Researcher: The target is a DUF4440 domain-containing protein from Alphaproteobacteria: MDDDRVWNFETGLWKASEERYHERVDPECIMALSHAPYLFQGEAAVEAVTGTPEWDEVSFSNRSISRPQEGLIVVGYEVDAHKGDTRFRAACTSVYRRIEHEEWTVVQHAQIARDMADAG

The starting design is a 68-residue minibinder: GLGPPPSNAPDPAADFTVRAYRRYLAAVRAHGRDSLQARRKLRAYEQILASLSPEEQRTVRREARRMN

Predicted structure:
């Protein structure tokens, strides 16, 4: 998966429909998110991301991609997300693995929120 | 989305878990109790509930009973 497709995939995790999350989130995925109860895996991770609103605008900065082995992609970035008057900023990581030819899923995502007072 | 939900609930973990139960009930109404959609939602709810403190679990179970 080339770099542009990686960032499109990541944007999709912030703005996707529920059906897309079931396709894109690995059954073994573990997420550390910015809302209680914070740590989610598998179906709980899908529920956690589906139960939150879609963001109107999302931008990434300080982006990096690591390919430590074939079929494994690690990304790091800072997110700036807006919905109406709500702004959320965080430092994030995600890990993807390849399942099949050109088919990838996220197996890890973590956030360190930058602006907790504005998040909620 | 991956960001936090807007919430000022006094017990945010319990509130989130109650919302997960509500989404399960909605899936049952839309697709049936034995559907893949409903089963996925039930599993998600049970996993989240199990991660909560005993006090939070009691709160969630009380609220869930009111919805049935």
């Amino acid at each position: 998966m080339d770099d542009d497709r990686v960032w499109n995939f990541e944007t999709g995790l912030w703005k996707a429909s529920e059906e897309r999350y079931h396709e894109r989130v690995d059954p073994e995925c573990i997420m550390a998110l910015s809302h209680a109860p914070y740590l989610f895996q598998g179906e709980a991770a899908v529920e956690a991301v589906t139960g939150t609103p879609e963001w109107d605008e999302v931008s990434f900065s300080n982006r990096s991609i690591s390919r430590p082995q074939e079929g494994l992609i690690v990304v790091g970035y800072e997110v700036d997300a807006h919905k109406g008057d709500t702004r959320f900023r965080a430092a994030c990581t995600s890990v993807y693995r390849r399942i099949e030819h050109e088919e990838w899923t996220v197996v890890q995502h973590a956030q360190i929120a930058r602006d907790m007072a504005d998040a909620g | 989305g991956l960001g936090p939900p807007p919430s000022n609930a006094p017990d945010p973990a319990a509130d989130f878990t109650v919302r997960a139960y509500r989404r399960y009930l909605a899936a049952v109404r839309a697709h049936g109790r034995d559907s893949l959609q409903a089963r996925r939602k039930l599993r998600a709810y049970e996993q989240i509930l199990a991660s909560l403190s005993p006090e939070e679990q009691r709160t969630v179970r009380r609220e869930a009973r009111r919805m049935n």

Where does it sit?

Modeller: Its N-terminal loop puts Leu2 into a pocket lined by target Leu13, Trp14, Met31, Val49 and His109. Its first two helices cover a patch around target Pro37 and Phe40 and an acidic area formed by Glu18, Glu43 and Glu47. All structures and outcomes here are computational estimates, not measurements.

Researcher: What does L2M, in the binder's loop, do in the first round?

Modeller: Predicted affinity is essentially unchanged. Methionine touches the same pocket residues as leucine and keeps the backbone hydrogen bond to target Gln111, so either hydrophobic side chain seems to fit. The starting design remains the current lead, since only improvements are carried forward.

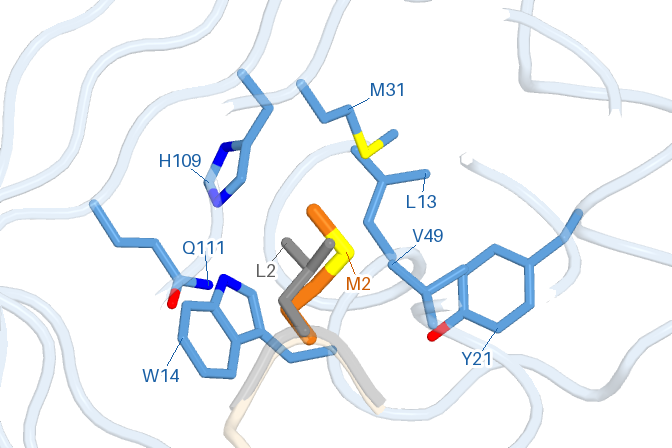
L2M beside target Leu13, Trp14 and Met31, with the old side chain gray, the new one orange and target residues blue. Only one of the repeated predictions is pictured each time, with dashes for its possible hydrogen bonds; the text follows the consensus of the predictions, so the two can differ.

Researcher: What about G3W in the loop, with F16W and A20N in helix 1?

Modeller: The predicted effect is negative. Binder Phe16 originally rests against target His35, Phe40 and Ala48, and Ala20 against target Glu47. The variant cannot be placed reliably, so contacts cannot explain the loss.

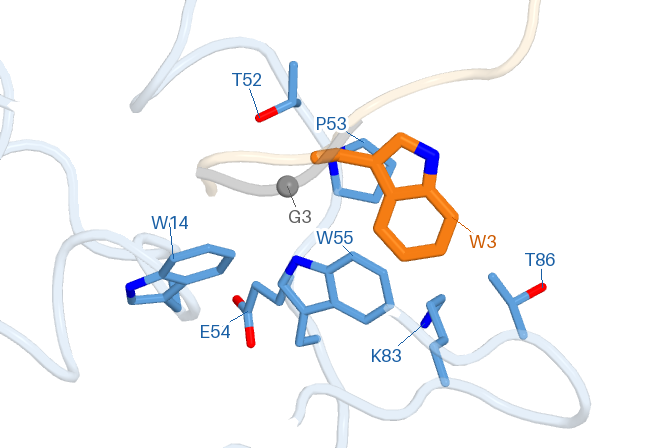
G3W near target Trp14, Thr52 and Trp55.

Researcher: And G3V, with A13I in helix 1 and S51I in helix 2?

Modeller: Predicted affinity decreases. All three positions gain packing: valine against target Trp14, Trp55 and Phe88, and both isoleucines against target Pro37. However, binder Leu2 loses its bond to target Gln111, so a shifted loop may outweigh those gains.

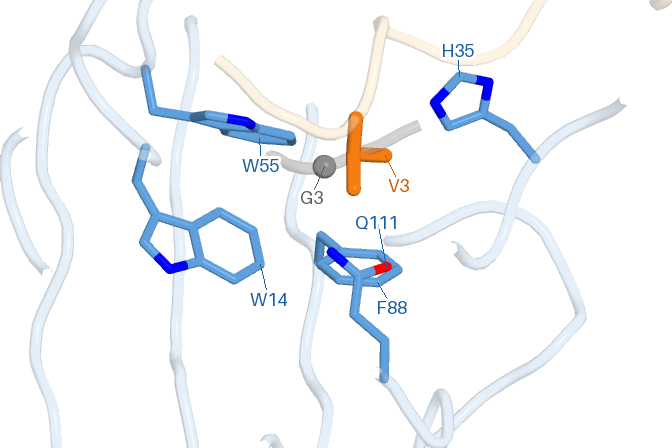
G3V near target Trp14, Trp55 and Phe88.

Researcher: How do the loop changes G1Y, L2R and P4F fare?

Modeller: Together they are predicted to be helpful, and all enter the current lead. Tyr1 takes over the pocket from Leu2 and adds hydrogen bonds to target Glu10 and Ser94. Arg2 bonds to the backbone of target Ala16 and Thr50, while position 4 moves from target Ser34 and Phe88 to Gly51. A ring tipped with a hydroxyl plausibly suits this greasy pocket with polar partners, though this round isolates no single change.

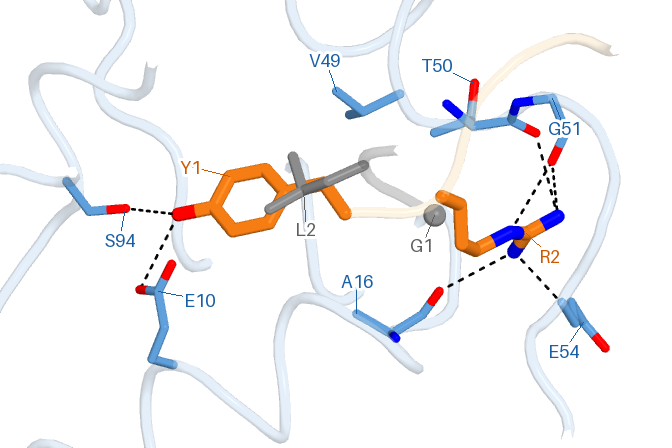
L2R and G1Y with target Glu10, Ala16, Thr50 and Ser94.

Researcher: What does M67L do in helix 3?

Modeller: It is predicted to be harmless, but brings no gain and is not kept. Neither side chain makes lasting contact with the target.

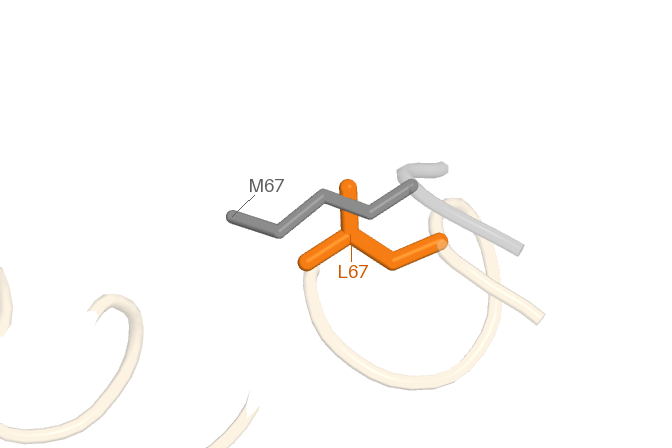
M67L, with no target residue close enough to draw.

Researcher: What about A13Y and F16Y, with R40H in helix 2?

Modeller: The predicted effect is strongly negative. In the current lead, Ala13 and Phe16 both touch target Pro37, and Arg40 forms a salt bridge with target Glu19. No dependable arrangement emerges for the variant, leaving the cause open.

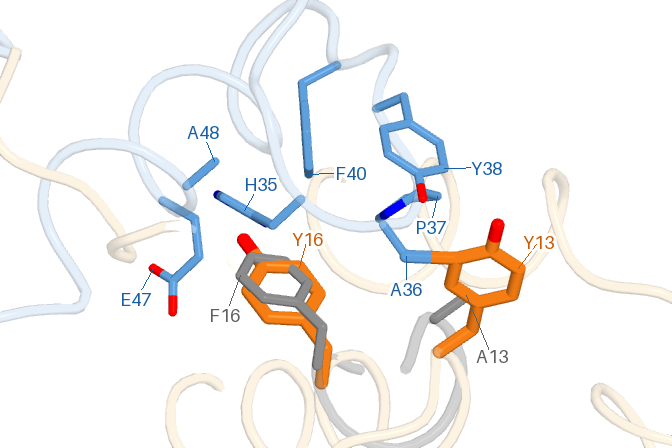
F16Y and A13Y near target His35, Pro37 and Phe40.

Researcher: And A20T alone, in helix 1?

Modeller: Predicted affinity increases, and Thr20 joins the current lead. Like alanine, it lies against target Glu47. Its slightly larger, polar side chain may fit better there, but no new contact explains the gain.

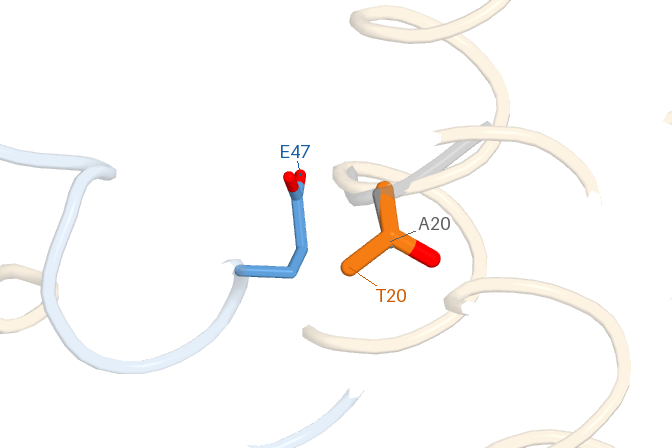
A20T beside target Glu47.

Researcher: What follows from P5F in the loop and D15E in helix 1?

Modeller: The predicted effect is positive, so both are carried forward. Position 5 trades target Thr52 for His35, and binder Phe4 moves from target Gly51 onto Trp55, Thr86 and Phe88. Position 15 has no stable contact either way, which suggests, without proving, that aromatic packing by the loop is responsible.

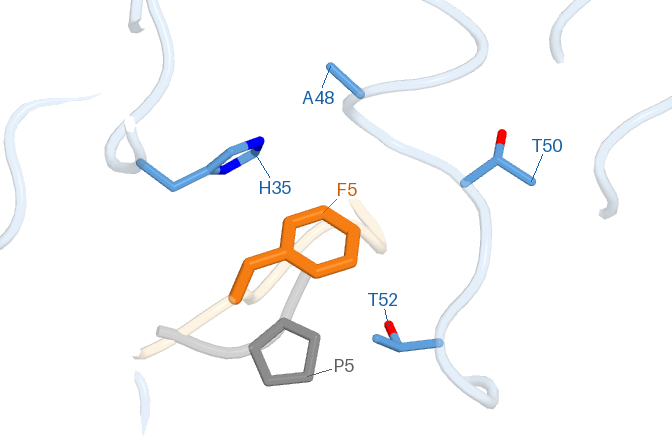
P5F near target His35 and Thr52.

Researcher: What if Y1G restores the original first residue?

Modeller: Predicted affinity decreases sharply. Glycine makes a backbone hydrogen bond to target Tyr21, but tyrosine's pocket packing and its bonds to target Glu10 and Ser94 are gone. An unfilled pocket is the likely cost.

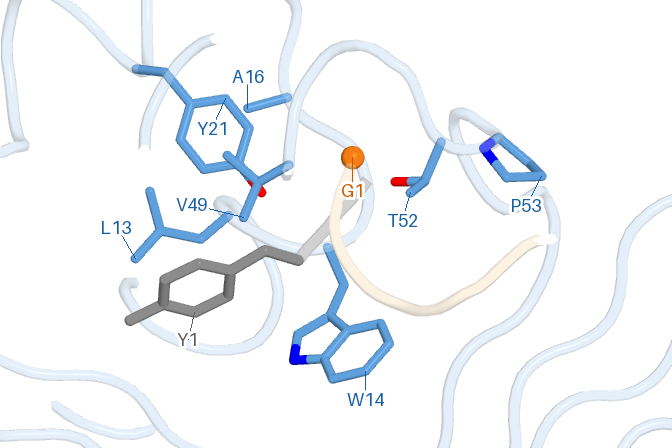
Y1G near target Leu13, Trp14 and Tyr21, with the old binder laid onto the new pose.

Researcher: How about R23L in helix 1?

Modeller: It is predicted to be harmful. Binder Arg23 forms salt bridges with target Glu18 and Glu47, whereas leucine only grazes Glu47. This acidic area appears to reward a long, positively charged side chain.

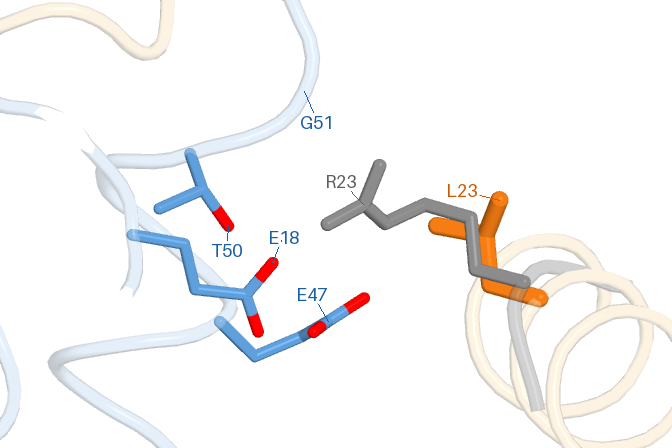
R23L near target Glu18 and Glu47.

Researcher: And R2L, with K41A in helix 2?

Modeller: The pair is predicted to be very harmful. Alanine gives up Lys41's salt bridges to target Glu18 and Glu47. Leucine lacks arginine's side-chain bonds to the target backbone, and binder Tyr1 loses its bonds to target Glu10 and Ser94. Either change could account for the decline.

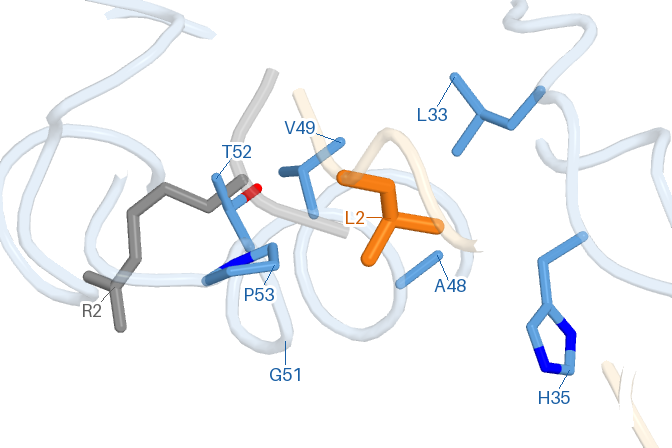
R2L near target Leu33, Gly51 and Thr52.

Researcher: What does F16I do by itself?

Modeller: Predicted affinity decreases greatly. Phenylalanine spans target His35, Phe40 and Ala48, while isoleucine reaches only His35. Binder Phe4 also slips off target Trp55 and Thr86. A shorter, branched side chain apparently cannot replace the flat ring.

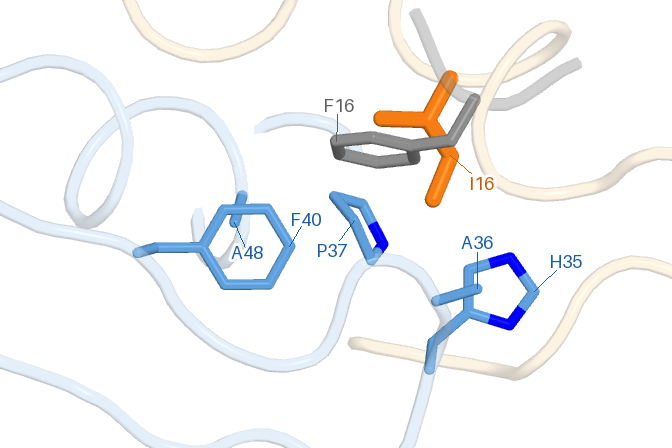
F16I near target His35, Phe40 and Ala48.

Researcher: What about Y1S?

Modeller: Its predicted effect is strongly negative. Serine merely brushes target Gly51, Thr52 and Pro53, outside the pocket, and binder Arg2 loses hydrogen bonds to target Tyr21 and Thr52. A hydroxyl seems insufficient without the ring's bulk and reach.

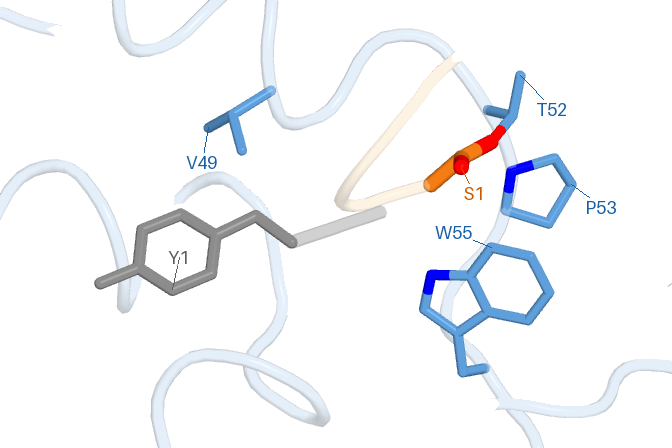
Y1S near target Thr52 and Pro53, with the old binder laid onto the new pose.

Researcher: How does the round with F16Y and R40Y go?

Modeller: There is a large decrease in predicted affinity. Tyr16 exchanges target Ala48 for Pro37, while Tyr40 keeps arginine's packing against target His22 and Glu43 but carries no charge. Binder Arg23 and Arg43 lose their salt bridges to target Glu18 and Glu43, respectively. Weaker charge pairing may matter, though the two changes cannot be separated.

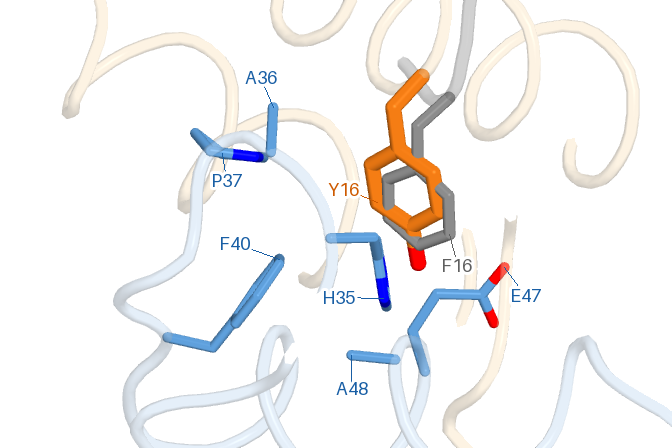
F16Y near target His35, Pro37 and Phe40.

Researcher: And F5R, A13V and T20R together?

Modeller: They are predicted to be very harmful. Position 5 leaves target His35 and hardly reaches Trp55, and position 13 keeps target Ala36 but loses Pro37. Arg20 does gain a salt bridge to target Glu47, but the lost packing may count for more.

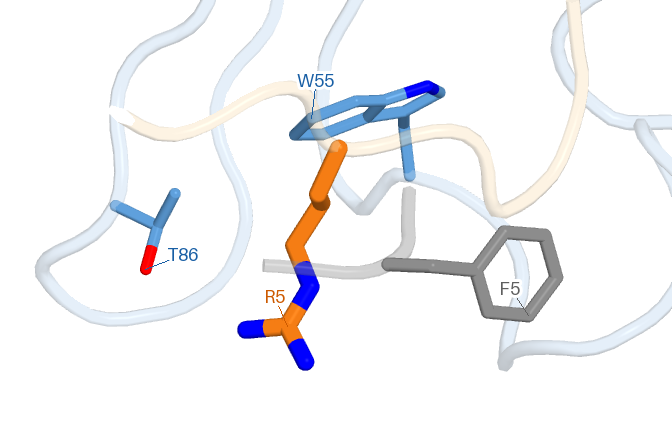
F5R near target Trp55 and Thr86, with the old binder laid onto the new pose.

Researcher: What happens with Y1G and R2Y, plus Q47S in helix 2?

Modeller: The predicted effect is about neutral, and the current lead stays. Tyr2 fills the pocket that Tyr1 vacates, and its backbone bonds to target Tyr21 and Gln111. Ser47 loses glutamine's bond to the backbone of target Gln41. Compared with Y1G alone, this suggests that filling the pocket matters more than which position supplies the ring.

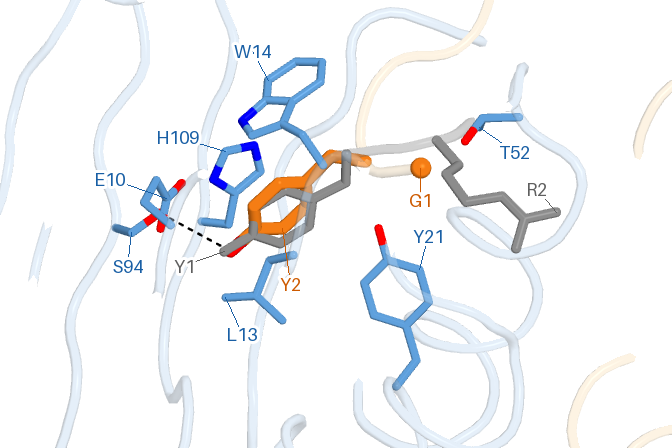
R2Y and Y1G with target Leu13, Trp14, Tyr21 and His109.

Researcher: What about T20E?

Modeller: Predicted affinity decreases steeply. Where threonine rests against target Glu47, glutamate brings a second negative charge close by, so repulsion is the probable cause.

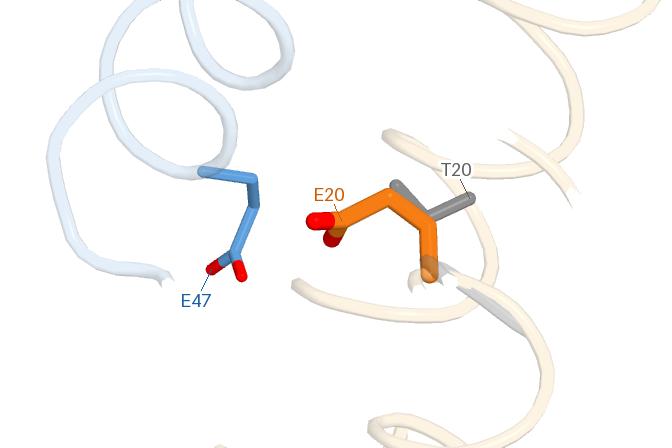
T20E beside target Glu47.

Researcher: And R2L with R23V and Q47E?

Modeller: The predicted effect is negative. Val23 cannot keep the salt bridges to target Glu18 and Glu47, and binder position 47 loses its bond to target Gln41. Leu2 turns toward target Trp55 and Phe88, while binder Tyr1 loses its bond to target Glu10. Any of these losses could contribute.

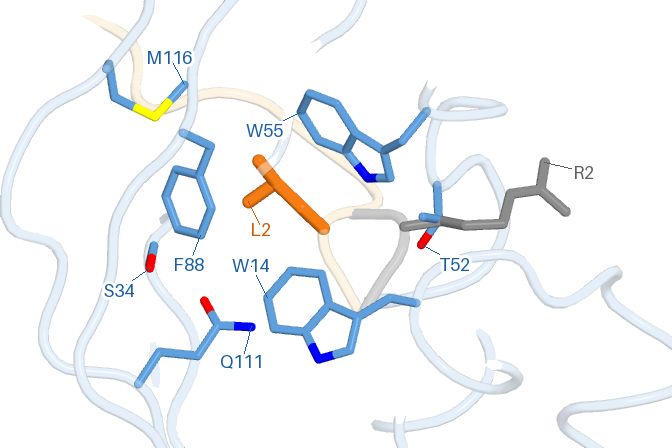
R2L near target Thr52, Trp55 and Phe88.

Researcher: Which design comes out best overall?

Modeller: The one carrying G1Y, L2R, P4F, P5F, D15E and A20T, with a confidently modelled interface and predicted affinity far above that of the start: YRGFFPSNAPDPAAEFTVRTYRRYLAAVRAHGRDSLQARRKLRAYEQILASLSPEEQRTVRREARRMN

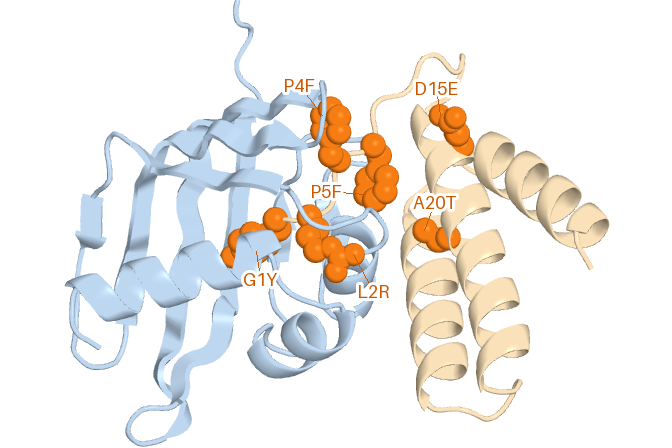
The final complex, with the target pale blue, the binder pale orange and side chains that differ from the start as orange spheres.

Researcher: So what does this target want from a binder?

Modeller: The predictions favor a large side chain in the target's pocket around Leu13, Trp14 and Met31. Binder Tyr1 fills it and reaches target Glu10 and Ser94, while Arg2 bonds to the nearby target backbone. Tyrosine at position 2 does about as well in one combination.

They also favor phenylalanine at binder position 16, across target His35, Phe40 and Ala48. Binder Phe4 and Phe5 add aromatic packing, though neither is changed alone. Facing the target's glutamates, the preference is for threonine at position 20 and positive charge around it, most clearly Arg23, and probably Arg40, Lys41 and Arg43.

The predictions argue against leaving the pocket empty, swapping the ring at position 16 for isoleucine, removing the salt bridges, or putting negative charge beside target Glu47. Extra contacts are no guarantee either, since both combinations that enlarge binder Gly3 lower predicted affinity, even the one that adds packing.